The site on this target, a bacterial (2Fe-2S) ferredoxin domain-containing protein, posed a mixed chemical problem. A binder had to cover hydrophobic side chains and the exposed backbone of a glycine-rich strand and loops, while also accommodating the polar and charged groups of a neighboring helix.

Target sequence: MKVSICIGSSCHLKGAKQIVEQLQSLVADYNLKEKVELGGAFCMKNCVNGVSVTVDDKLFSVTPENVKSFFETEILKKLED

Starting design, a 90-residue minibinder: SPNMSRREAIAEAERVLAEAAEPGLSLERMEELIGRAAYVADELEQHVMILKREAARNPALELEFQMLLKVFWRVVTRFYNLESEREAAQ

Predicted structure:
Amino acid sequence: MKVSICIGSSCHLKGAKQIVEQLQSLVADYNLKEKVELGGAFCMKNCVNGVSVTVDDKLFSVTPENVKSFFETEILKKLED
Amino acid sequence: SPNMSRREAIAEAERVLAEAAEPGLSLERMEELIGRAAYVADELEQHVMILKREAARNPALELEFQMLLKVFWRVVTRFYNLESEREAAQ
């Protein structure tokens, strides 16, 4: 599973640091480093309601407030089967 | 326009990453690395923007763009982790 997080400077202002660090922590806490690859994307614009994150080419808008729910629903649950 | 060439920015990024991997960083050392990481991340971002545009017109550059993006990701995430480490140590 490949998870790409937008890391351009405009996404930094929208909480990309918290999202990156929380996703790193969740992947480690669930022992998923061998199943989940976190990486960067460079989005030119359009982070209207949050940070752009892709999971296997599906695009989501993620905020620091919803990143844990996003992880559980779109990463953890998808890896279960 | 970037102050560093792409090659220079990658070389500095690799130095920052190697130094940040050393155990037992002092607060002073962390502050130095945070500043260098922020500077080189800004330089890399400019090169990423340029190379993304060039790769859109020339598919032969797509691999080079992806490799640069990986270096940019490593510096940005290390910069974030260093900032958090500094805050935790204060």

All structures were models, and every effect on binding was a prediction from evaluating them, never a measurement. The binder's second helix faced the target's G8, S9 and F42, while its third ran across I7 and L38 to A41 and on to H12 through Q24. Each mutant carried two binder replacements and was compared with the incumbent, the best design up to that point.

## Mutant 1

V71T with F72M ranked higher than the start and became the incumbent. Position 71 had no steady target contact either way. The flexible M72 still lay against target I7 but gave up the phenylalanine's contact with target F42, so the contacts did not explain the gain.

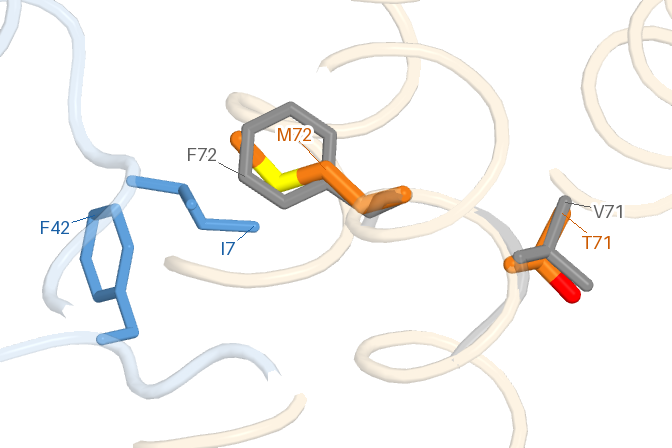
F72M and V71T near target I7 and F42, with old side chains gray, new ones orange and target residues blue. In every panel, a dashed line is a polar contact in that particular model; a bond that most other predictions lack is treated as absent in the text.

## Mutant 2

E45L with L69M sent computed binding sharply down. Binder E45 had hydrogen-bonded to the side chain and backbone of target S9, which leucine could not do. M69 shifted from target G40 and A41 to A41 and F42, and binder K52 and Y80 lost their hydrogen bonds to target F42 and H12.

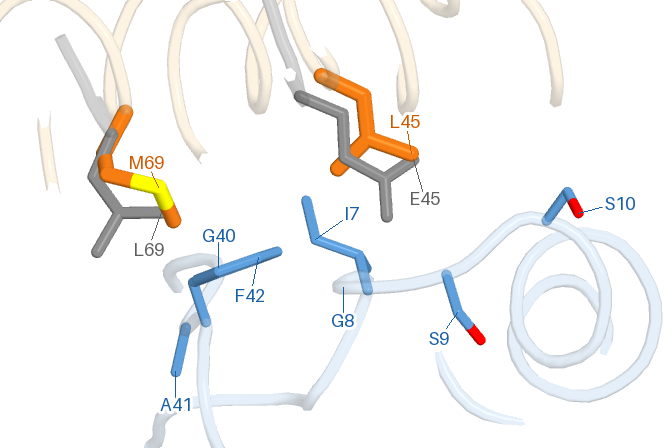
E45L and L69M near target G8, S9, G40, A41 and F42.

## Mutant 3

V76I with E83Q was strongly disfavored by the calculation. The larger I76 still touched target I7, but neutral Q83 only grazed target K17, where glutamate had formed a salt bridge. A new hydrogen bond from binder S84 to K17 apparently did not compensate.

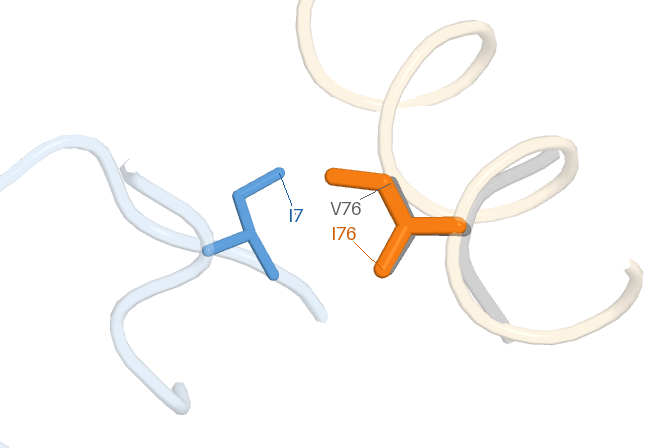
V76I beside target I7.

## Mutant 4

V48I with K52G ranked far lower, with no reliable bound arrangement. Binder V48 had rested on target F42, while K52 had bonded to that residue's backbone and leaned on target M44. Glycine removed that reach and may also have weakened the helix.

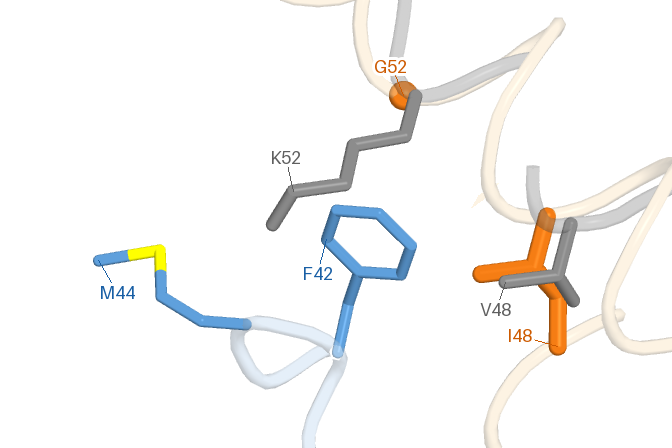
V48I and K52G near target F42 and M44.

## Mutant 5

With K52W and W73L, the modelled interface deteriorated severely and its placement became uncertain. Binder W73 had spread over target I5, I7, V20 and L38 to G40, an area leucine was probably too small to cover. The lysine at binder position 52 was also gone.

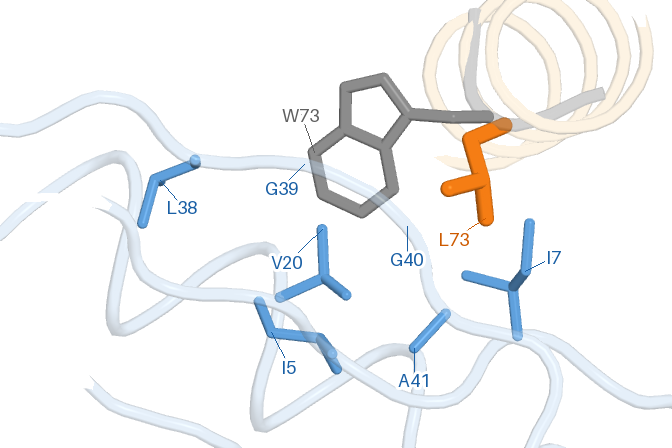
W73L, superimposed on the incumbent's pose, with target I5, I7, V20 and L38 to A41.

## Mutant 6

M72F with T77V lowered computed binding. Restoring phenylalanine recovered the contact with target F42, while valine, like threonine, only brushed target V20 and Q24. The result fitted a preference for methionine at 72, although the lost hydroxyl at 77 could equally have mattered.

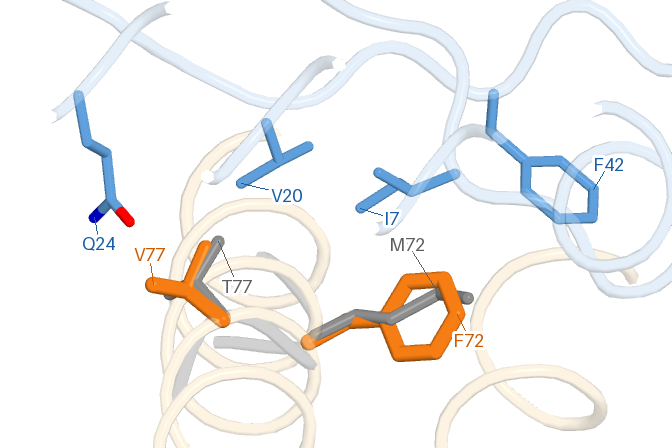
M72F and T77V near target I7, V20, Q24 and F42.

## Mutant 7

The calculation heavily disfavored V76S with E83L and could not place the binder with confidence. Serine offered less nonpolar surface to target I7, and leucine could not pair with the charge of target K17. Either loss could have been responsible.

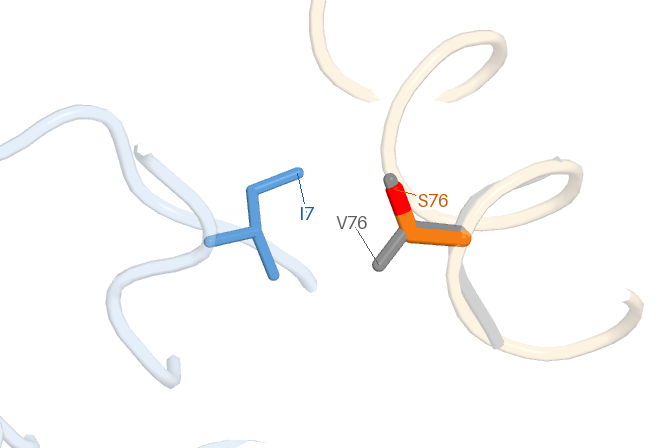
V76S beside target I7, superimposed on the incumbent's pose.

## Mutant 8

M72Q with Y80V ranked much lower and gave no dependable pose. Binder Y80 had hydrogen-bonded to target H12 and lain along A16, K17, V20 and E21, a span valine could hardly match. Glutamine also put a polar amide where methionine had met target I7.

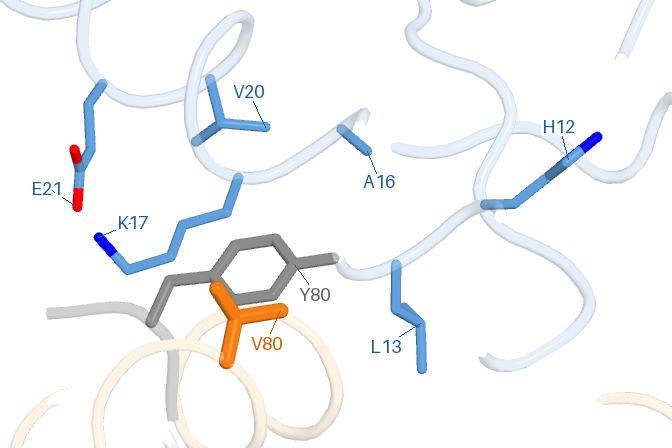
Y80V with target H12, A16, K17, V20 and E21.

## Mutant 9

Computed binding fell steeply for E45R with T77N, and the docking was uncertain. Arginine put a longer, positive side chain where glutamate had bonded to target S9. Binder T77 had been marginal to the interface, making position 45 the likelier cause.

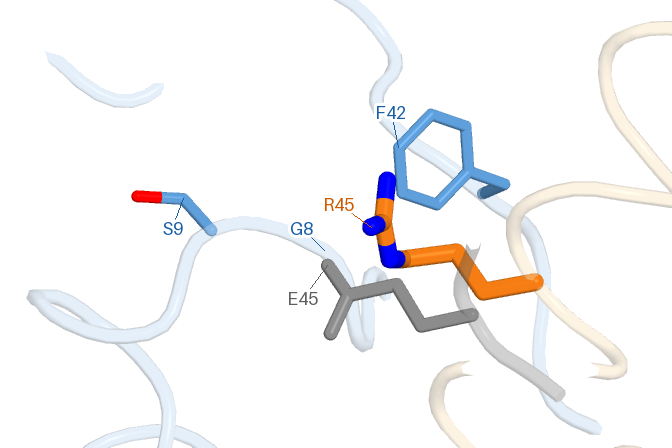
E45R near target G8, S9 and F42.

## Mutant 10

L69I with Y80H was strongly disfavored, leaving no trustworthy complex. Histidine kept a ring but lacked tyrosine's reach along the target helix. Isoleucine branches closer to the backbone than leucine and may have fitted target G40 and A41 less well.

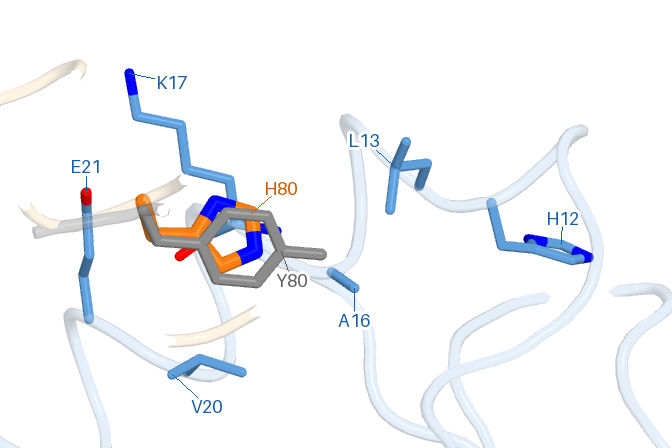
Y80H with target H12, A16, K17, V20 and E21.

## Mutant 11

E45T with M49W made the modelled interface much worse. Threonine, though polar, seemed too short to bond to target S9 and scarcely reached target F42. W49 lay on F42 as methionine had, but binder K52 lost its bond to that residue's backbone.

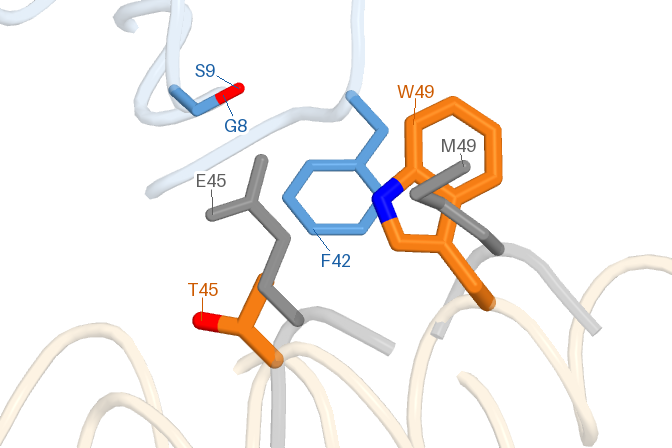
E45T and M49W near target G8, S9 and F42.

## Mutant 12

L69Q with Y80F ranked far below the incumbent. Lacking the hydroxyl, F80 kept target A16, K17 and V20 but lost H12 and E21. Q69 traded packing on target G40 and A41 for a hydrogen bond to the F42 backbone, and binder S84 gained one to target K17. The new bonds apparently did not offset the losses.

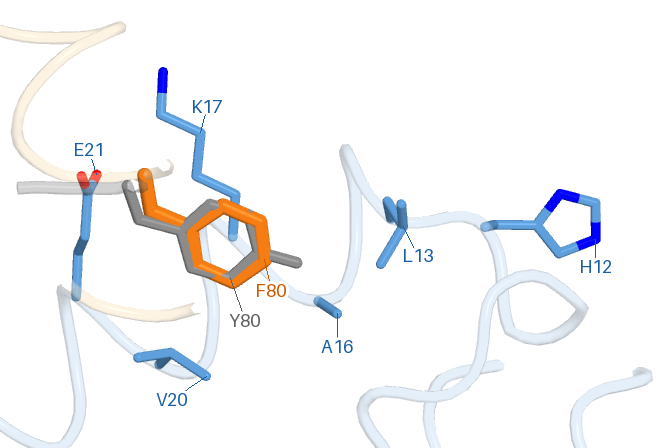
Y80F with target H12, A16, K17, V20 and E21.

## Mutant 13

E45F with L69N brought a large drop in computed binding. F45 covered target G8, S9 and F42 as glutamate had, but without its hydrogen bonds. N69 exchanged packing for a bond to the target G40 backbone, while binder K52 and Y80 lost theirs to target F42 and H12.

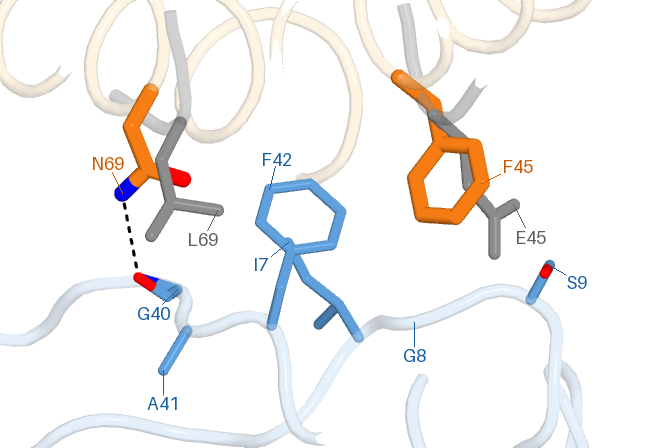
E45F and L69N near target G8, S9, G40, A41 and F42.

## Mutant 14

M49Y with L69M ranked lower. Y49 stayed on target F42, but M69 kept only target A41. Binder W73 gained a hydrogen bond to the target L38 backbone as K52 lost its bond to F42. Mutant 2 shared L69M and fell further, hinting that E45L had been costly there.

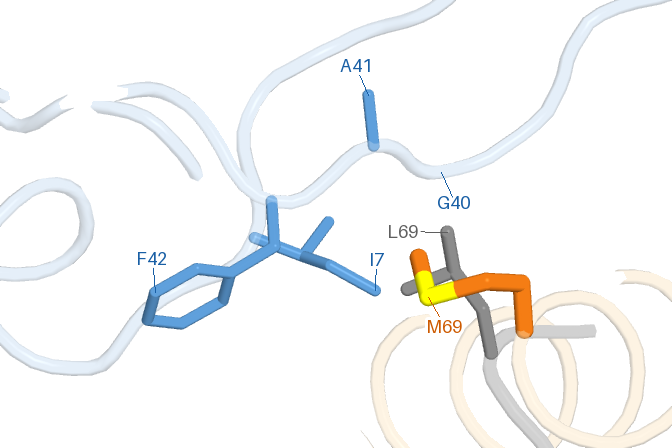
L69M near target I7, G40, A41 and F42.

## Mutant 15

Under E45K and L69Y, the modelled interface deteriorated greatly. K45 left target S9 for I7, bonding to its backbone, and Y69 bonded to the target G40 backbone but left A41. Binder K52 lost its hydrogen bond and W73 its contact with target I5, suggesting a disturbance beyond the replaced positions.

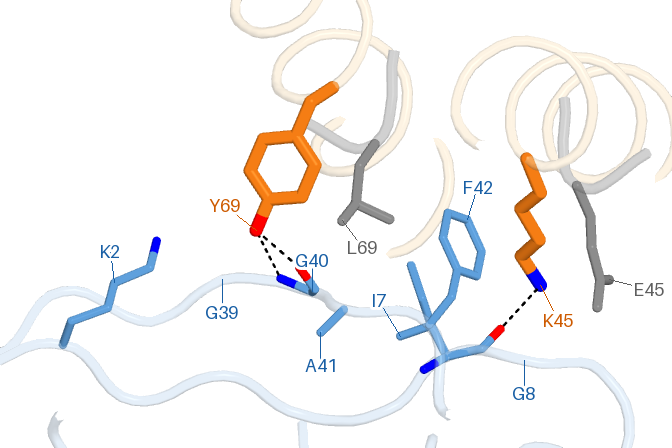
E45K and L69Y near target I7, G8, G40, A41 and F42.

## Mutant 16

Y80D with E83W was heavily disfavored, and no convincing pose emerged. Aspartate removed the ring lying along the target helix and may have brought negative charge near target E21. Tryptophan could not replace the salt bridge to target K17.

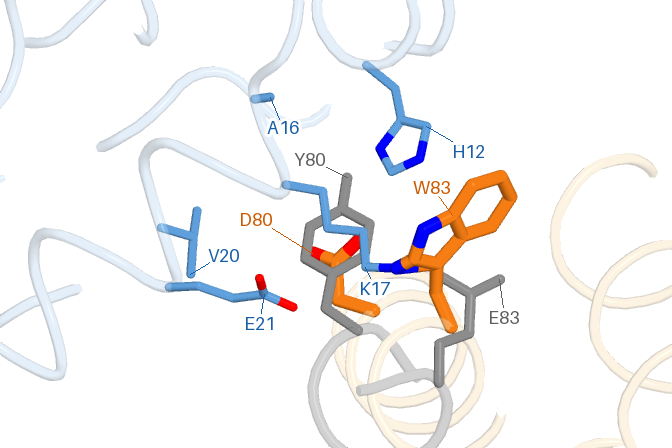
Y80D and E83W with target H12, A16, K17, V20 and E21.

## Mutant 17

A37L with A41R raised computed binding, and this mutant became the incumbent. Neither position, both in the binder's second helix, touched the target steadily before or after. The contacts offered no explanation, though an effect on the binder's own structure was possible.

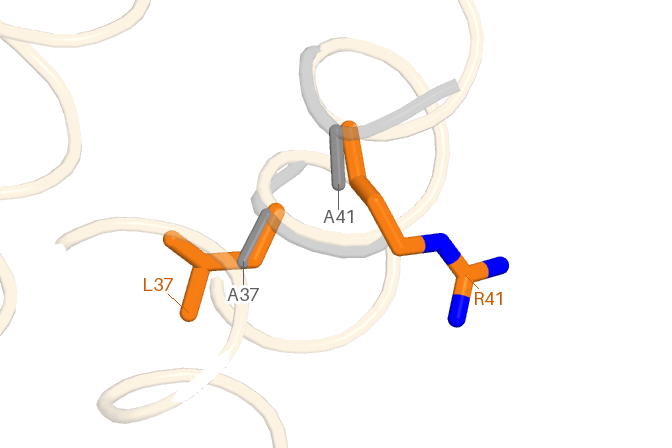
Binder replacements A41R and A37L, with no target residue close enough to draw.

## Mutant 18

L69I with S84Y ranked far below the new incumbent. I69 kept target G40 but lost A41, and Y84 made no steady contact where serine had hydrogen-bonded to target E21. Binder Y80 also lost target A16, and N81 its bond to target Q24.

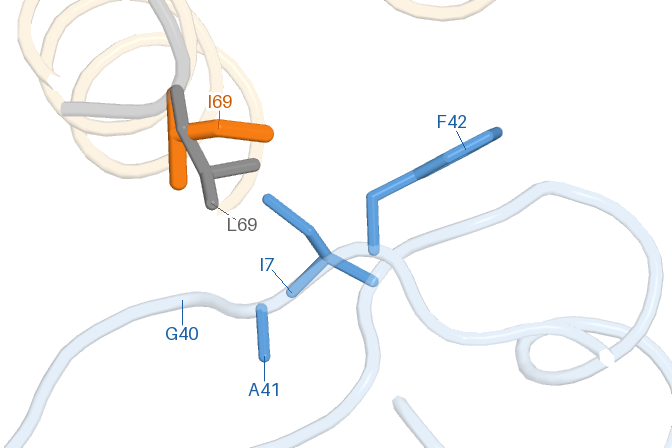
L69I near target I7, G40, A41 and F42.

## What the predictions favored

Mutant 17 was the best overall, carrying A37L, A41R, V71T and F72M. It ranked far above the start, with a confidently modelled interface.

Final design: SPNMSRREAIAEAERVLAEAAEPGLSLERMEELIGRLAYVRDELEQHVMILKREAARNPALELEFQMLLKTMWRVVTRFYNLESEREAAQ

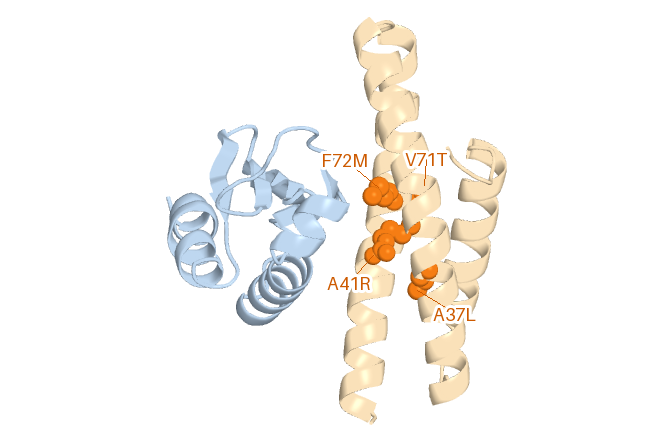
The final complex, with the target pale blue, the binder pale orange and side chains differing from the start as orange spheres.

Because replacements came in pairs, each position's preference remained an inference. The predictions favored a hydrophobic center on the binder: broad W73 over the target's strands, M72 and compact V76 on target I7, L69 on target G40 and A41, and V48 and M49 on target F42. Around it they favored polar groups of the right length and charge: E45 for target S9, K52 for the F42 backbone, Y80 with its ring and hydroxyl for H12 and the adjoining helix, N81 for Q24, E83 for K17 and S84 for E21.

The changes to avoid were those that stripped these polar partners, shrank W73 or Y80, put aromatic bulk at 49, or traded L69 packing for a backbone hydrogen bond. Both gains left all of those residues intact, changing only position 72 and positions with no steady target contact.